Mutating a minibinder against a GapR-like protein from Zymomonas mobilis

The target was a GapR-like DNA-binding domain-containing protein from Zymomonas mobilis, possibly one domain of the full protein. Its site was almost entirely helical, with hydrophobic side chains interspersed among charged ones. The binder had 77 residues and two helices.

Target sequence: MTMINYSEISETVQNCVSRLVALENEKARTDEEISALYRELKHQKFDTKRIRQAVSLHRKGHADREIGALLDTVITDHIRR

Starting binder: DEDEDEDEEDEFRRYIRRLMRAIREARNDIDLLEVLLRIAEAHGEDDFIRRVRRFLRIYREILEQLEELLEEMEAAA

A model of the two together, with the target as the first chain:
């Protein structure tokens, strides 16, 4: 008689995998909407390259002022169009 | 017996790596949305602001669930 609950451990992992797949599917559906937002910005002539630079600075933990200066350029350039 | 344990451990590690990738991708999307929110608040229309805020909430909820799932999978190991 084995008191090791192999079926319970496997069931726990299988449950986690099912939940992971569900979350991946939910994210995938939302990713398409984010892609649409990005395309709208590009269509409106926002400088998406500078937006990507701002994202990189944000991920690196740079100060809000550095990010803000870059985004101010994005806004200013867009308004002058 | 040993072969079975190794196969399950390899599969488990594969799911852990997949989960960590999903967490990383969700964090990257949140970073993008946070920058987009700053643009929206500075210049955007109310509809654009609402859309960015909605997506940011969705991704933050997804990230929380992914992080909880990682803790559960690590505890199961």
């Amino acid at each position: 008689m084995t008191m090791i609950n192999y079926s319970e451990i496997s069931e726990t992992v299988q449950n986690c995998v099912s939940r992971l797949v569900a979350l991946e599917n939910e994210k995938a559906r939302t990713d398409e909407e984010i892609s649409a937002l990005y395309r709208e910005l590009k269509h409106q002539k926002f400088d998406t390259k500078r937006i990507r630079q701002a994202v990189s600075l944000h991920r690196k933990g740079h100060a809000d002022r550095e990010i803000g200066a870059l985004l101010d350029t994005v806004i200013t350039d867009h308004i002058r169009r | 017996d040993e072969d079975e344990d190794e196969d399950e451990e390899d599969e488990f590690r594969r799911y852990i790596r997949r989960l960590m990738r999903a967490i990383r991708e969700a964090r990257n999307d949140i970073d993008l949305l946070e920058v987009l929110l700053r643009i929206a608040e500075a210049h955007g229309e109310d509809d654009f602001i609402r859309r960015v805020r909605r997506f940011l909430r969705i991704y933050r909820e997804i990230l929380e669930q992914l992080e909880e799932l990682l803790e559960e999978m690590e505890a199961a190991a």

All structures were computed, and each effect came from comparing predicted interfaces, not from measurement. Every trial mutated the best binder so far, the incumbent, and was judged against it. Residues belong to the binder unless labelled as the target's.

Trial 1 combined Arg51 to Asn, Tyr59 to Ala and Leu69 to Trp, all in the second helix, and was predicted to be damaging. Position 51 lost its salt bridge to target Glu40. Alanine gave up the tyrosine's hydrogen bonding to target Asp31 and its packing on target Lys27, Thr30 and Ile34, while tryptophan lost target Leu20. Any of these losses could have contributed.

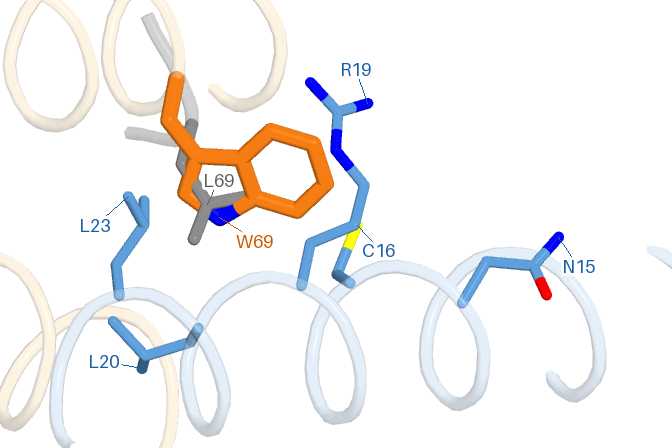
Leu69 to Trp beside target Cys16, Arg19 and Leu20, with the old side chain gray, the new one orange and target residues blue. Here and below, any dashes link polar atoms that lie close in one sampled model; the discussion ignores those that don't recur across predictions.

In trial 2, Val35 to Phe, Ala42 to Glu and Ala76 to Val were together predicted to be damaging. Val35, in the first helix, had rested on target Ala54, Val55, His58 and Leu71. Phenylalanine exchanged the last two for target Ile67, and nearby Asp31 lost its salt bridge to target Arg59, so the ring may have been too bulky. Glu42 and Val76 added packing on target Ile75 and Thr12, respectively.

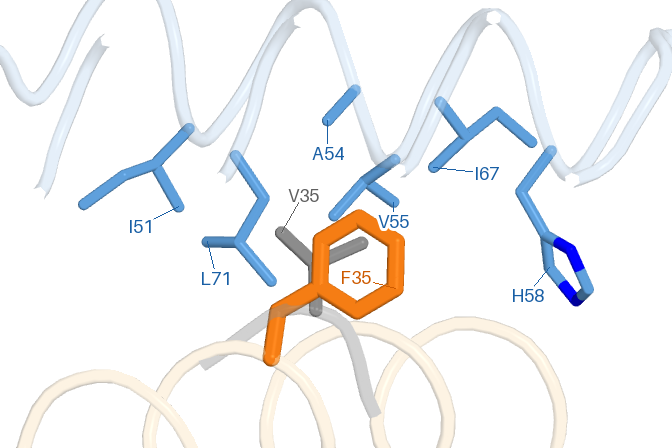
Val35 to Phe among target Ala54, Val55, His58, Ile67 and Leu71.

Trial 3 paired Arg18 to Leu with Arg54 to Tyr, and the prediction was damaging. Leucine could not keep the arginine's salt bridge to target Glu24 and only grazed target Leu20, which Leu19 also stopped contacting. Position 54 had no stable partner in either form. Thinner packing around target Leu20 was one possible cause.

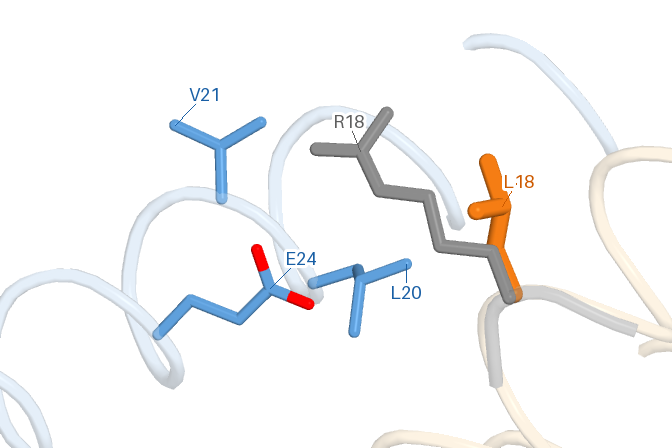
Arg18 to Leu near target Leu20, Val21 and Glu24.

Arg38 to Phe, Ala42 to Val and Phe48 to Leu, in trial 4, were predicted to be damaging as a set. Phe38 stayed against target Leu71 but lost the arginine's polar bonds to target Asp64, and Val42 gained target Ile75. In the second helix, the smaller Leu48 kept target Leu37 but no longer reached target Leu41. Val35 also lost part of its packing, leaving several candidate causes.

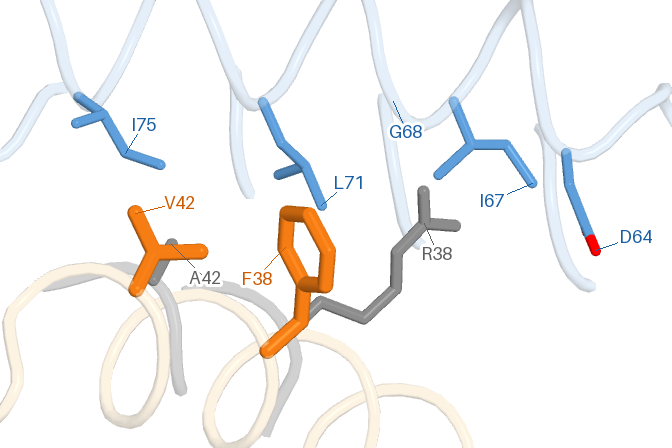
Arg38 to Phe and Ala42 to Val with target Asp64, Ile67, Leu71 and Ile75.

Trial 5 introduced Arg18 to Trp, Ala26 to Asp and Leu69 to Tyr, a combination predicted to be damaging. Trp18 kept target Leu20 but lost target Glu24, and position 26 still only brushed target Lys27. Tyr69 hydrogen-bonded to target Arg19 but left target Cys16. Both aromatics tried at 69 had shed one of leucine's partners, hinting at a poorer fit, though neither was tested alone.

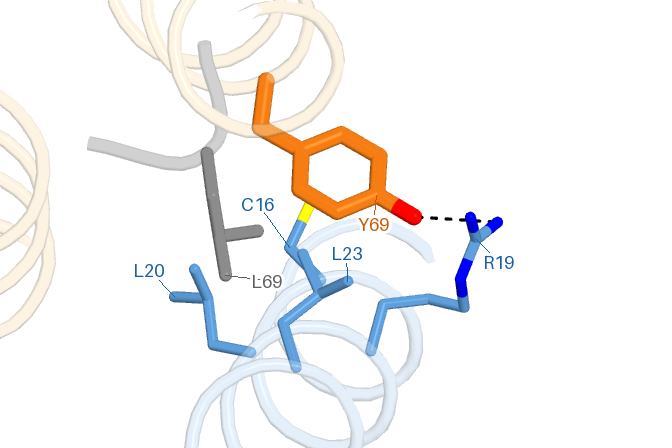
Leu69 to Tyr beside target Cys16, Arg19 and Leu20.

For trial 6, Phe12 to Val, Arg18 to Glu and Arg38 to Ala were predicted to be tolerated, and the incumbent stayed. Val12 still packed on target Val13, which Met73 now reached too. The salt bridges to target Glu24 and Asp64 both disappeared without a net penalty, so their loss alone seemed an inadequate explanation for trials 3 to 5.

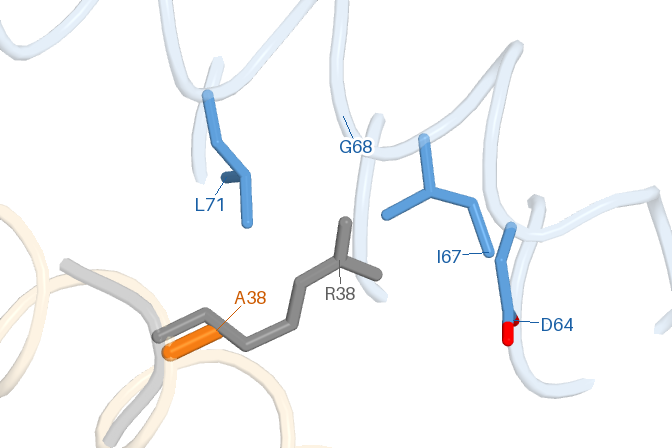
Arg38 to Ala near target Asp64, Ile67 and Leu71.

Trial 7, Asn28 to Asp with Ala42 to Gly, was predicted to be tolerated, with no change of incumbent. Aspartate kept the backbone hydrogen bond and packing with target Arg59 and added a salt bridge, while position 42 remained at the fringe of target Ile75. The extra charge pair brought no evident benefit, perhaps because water competes for such bonds.

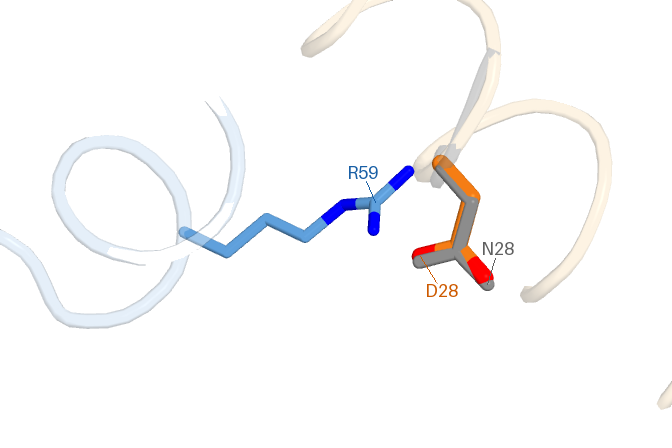
Asn28 to Asp beside target Arg59.

Ala26 to Gly and Leu33 to Asp made up trial 8 and were predicted to be severely damaging. The binder could no longer be placed reliably, so its new contacts were unknown. Leu33 had packed on target Ile34, and a charge would be costly against that hydrophobic surface. Both glycine and aspartate also favor helices less than the residues they replaced, which may have unsettled the first helix.

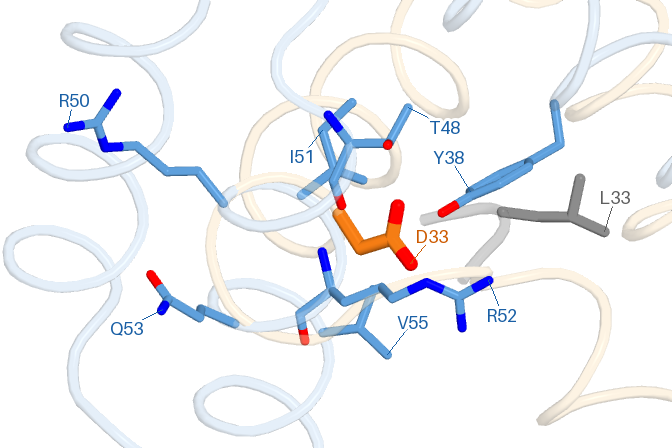
Leu33 to Asp, laid onto the incumbent's pose, with target Tyr38, Ile51, Arg52 and Val55.

In trial 9, Glu4 to Met and Val35 to Ile were predicted to be advantageous, and both entered the incumbent. Met4, in the N-terminal loop, made slight contact with target Tyr6, where glutamate had had no partner. Ile35 kept all of valine's partners, unlike the earlier phenylalanine. Its extra carbon may have filled the space better, but the contacts did not clearly explain the gain.

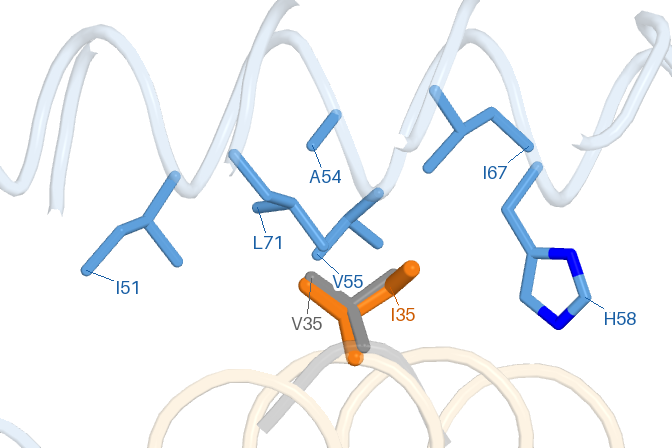
Val35 to Ile among target Ala54, Val55, His58 and Leu71.

Trial 10 joined Phe48 to Ile with Leu66 to Pro and was predicted to be strongly damaging. Like leucine before it, Ile48 lost target Leu41. Pro66 still touched target Leu23, but proline cannot donate the backbone hydrogen bond a helix needs. Distortion of the second helix was plausible, since Tyr59 also lost hydrogen bonds to the target backbone.

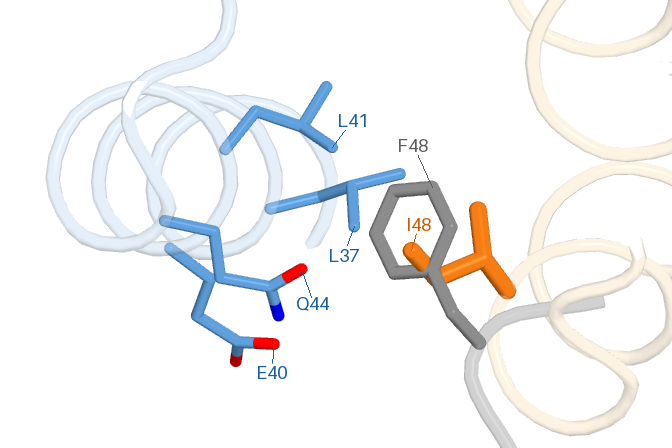
Phe48 to Ile near target Leu37, Glu40 and Leu41.

Phe12 to Leu and Ala22 to Leu, in trial 11, were predicted to be advantageous and were carried forward. Leu12 had less contact with target Val13 than the ring had. Ala22 had scarcely reached target Leu20, whereas leucine lay against target Glu24 and Lys27. Charged side chains have hydrocarbon stems, and covering these was the likelier source of the gain.

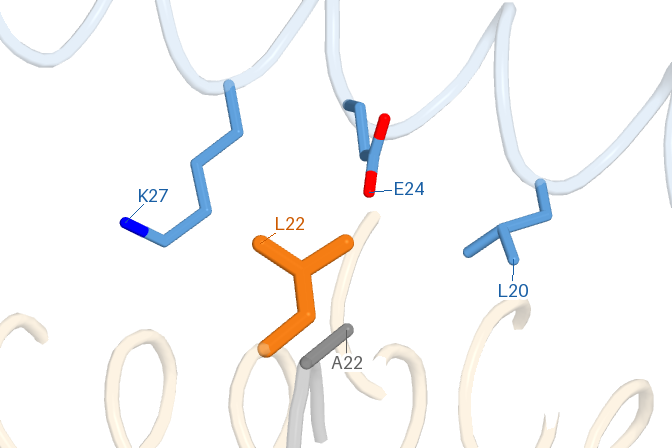
Ala22 to Leu with target Leu20, Glu24 and Lys27.

Trial 12 made the adjacent mutations Asp31 to Phe and Leu32 to Thr, which were predicted to be advantageous and joined the incumbent. Phe31 gave up the salt bridge to target Arg59 but still packed on it and on target His58, both suitable partners for a ring. Thr32 kept target Val55 and added target Tyr38. Leu36 gained target Leu37 and Tyr38, and Ile39 gained target Val74, suggesting that the first helix had seated more closely.

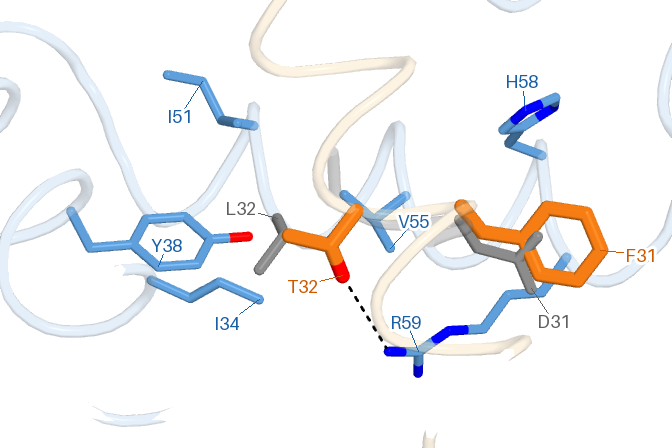
Asp31 to Phe and Leu32 to Thr with target Tyr38, Val55, His58 and Arg59.

With Leu22 to Trp and Ile39 to Trp, trial 13 was predicted to be severely damaging. Trp22 kept leucine's partners and added target Leu23. Ile39 had sat among target Phe46, Ile51, Leu71, Val74 and Ile75, and tryptophan traded the last three for target Leu41. The large ring probably fitted this hydrophobic cluster poorly, although position 22 could have shared the blame.

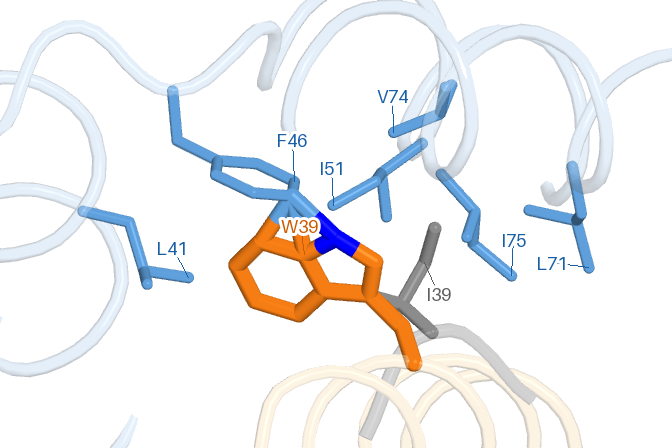
Ile39 to Trp among target Leu41, Phe46, Ile51, Leu71, Val74 and Ile75.

Trial 14 combined His43 to Arg, Phe48 to Met and Val52 to Tyr, and the predicted effect was strongly damaging. Arg43, in the loop between the helices, kept target Phe46 and added packing and a hydrogen bond with target His78. Met48, however, lost target Leu41 and only skimmed target Leu37, on which the bulkier Tyr52 still packed. Thr32 also lost target Val55, so disturbed hydrophobic packing may have outweighed the new bond.

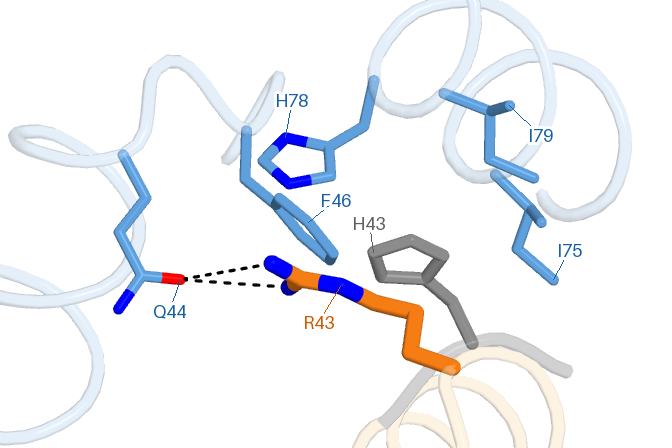
His43 to Arg near target Phe46 and His78.

In trial 15, Asp3 to Asn, Ala26 to Val and Tyr59 to Met were predicted to be advantageous, giving a new incumbent. Asn3 had no stable contact, and Val26 packed on target Lys27 as alanine had. Met59 dropped the tyrosine's hydrogen bonds to target Thr30 and Asp31 and its contact with target Ile34, and packed on target Lys27 and Thr30. Phe55 and Ile62 gained target Thr30 and Leu23, respectively. Given alanine's lack of contact in trial 1, position 59 seemed to need reach more than hydrogen bonding.

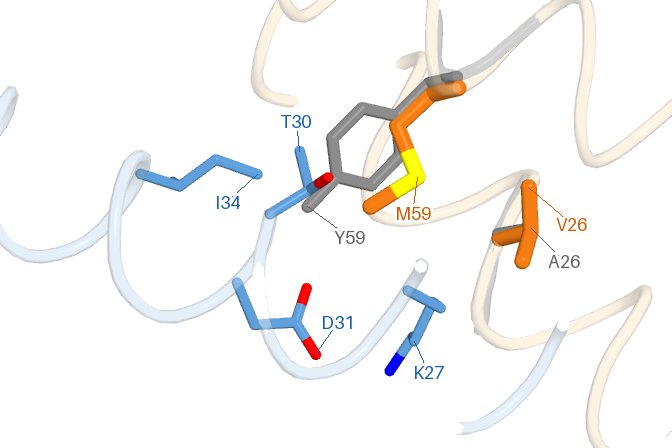
Tyr59 to Met and Ala26 to Val with target Lys27, Thr30, Asp31 and Ile34.

Ile39 to Val and Glu72 to Ile, in trial 16, were predicted to be tolerated and were not kept. Valine lost target Leu71, Val74 and Ile75, as tryptophan had, which suggested that bulk mattered more in trial 13 than those losses. Ile72 swapped a salt bridge to target Arg19 for packing on target Cys16, while Glu68 took over the bridge, possibly compensating.

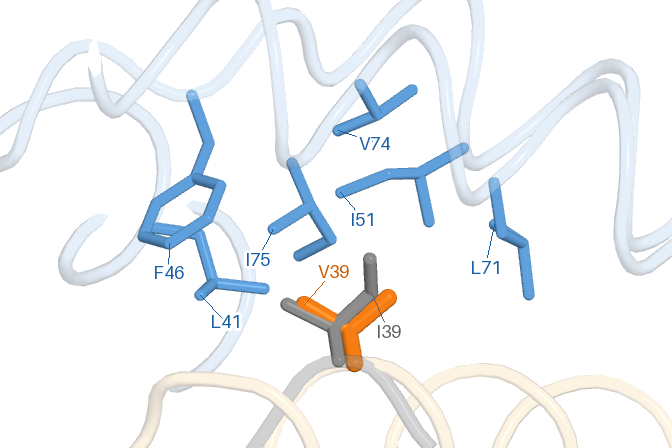
Ile39 to Val among target Phe46, Ile51, Leu71, Val74 and Ile75.

Trial 17 paired Glu45 to Ala with Phe55 to Tyr and was predicted to be tolerated, leaving the incumbent in place. Loop position 45 made no lasting contact either way. Tyr55 retained the ring's packing on target Thr30, Glu33 and Leu37, and its added hydrogen bond to target Glu33 brought no apparent gain.

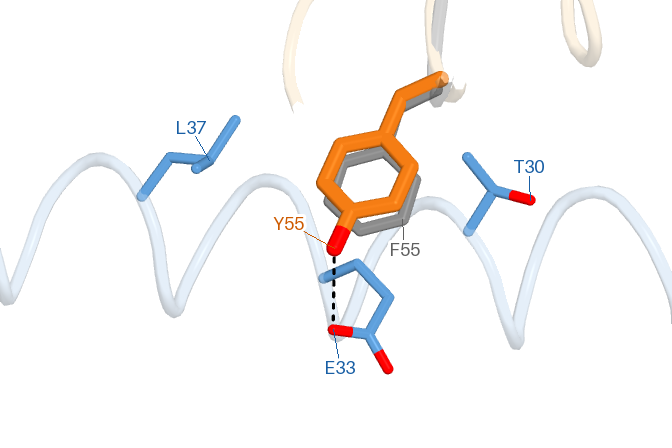
Phe55 to Tyr beside target Thr30, Glu33 and Leu37.

In trial 18, Asp1 to Asn and Asp5 to Thr were predicted to be tolerated and were not adopted. Neither N-terminal position engaged the target consistently before or after, which probably explained why removing their charges mattered little.

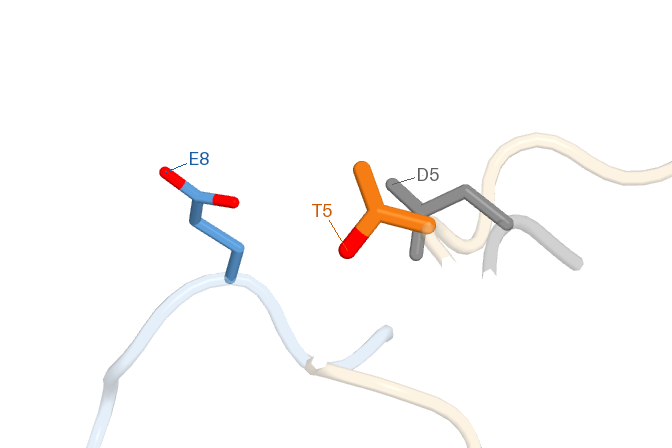
Asp5 to Thr near target Glu8.

The best design was the incumbent from trial 15, carrying the mutations of trials 9, 11, 12 and 15. It was predicted to be far better than the start, with a confidently modelled interface.

Final binder: DENMDEDEEDELRRYIRRLMRLIREVRNDIFTLEILLRIAEAHGEDDFIRRVRRFLRIMREILEQLEELLEEMEAAA

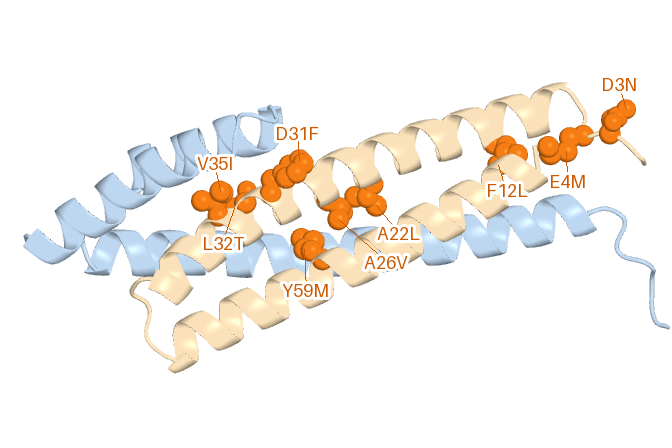
The final complex, with the target pale blue, the binder pale orange and side chains that differ from the start as orange spheres.

The predictions favored broad, well-fitted packing, though mutations always came in groups and individual preferences remained inferences. On the first helix, that meant medium aliphatic side chains at 35 and 39 against the target's hydrophobic surface around Ile51, Val55 and Leu71. It also meant leucine at 33 on target Ile34, a ring at 31 on target His58 and Arg59 with threonine at 32, and leucine and valine at 22 and 26 along target Lys27. On the second helix, they favored phenylalanine at 48 spanning target Leu37 and Leu41, an aromatic at 55, methionine at 59, and leucine at 66 and 69 against target Leu23 and Leu20.

Added salt bridges and hydrogen bonds offered little predicted benefit. The changes to avoid, as seen in the damaging sets, were large rings at 35, 39 or 69, replacement of Phe48 with a nonaromatic side chain, a charge at 33, and proline within a contacting helix.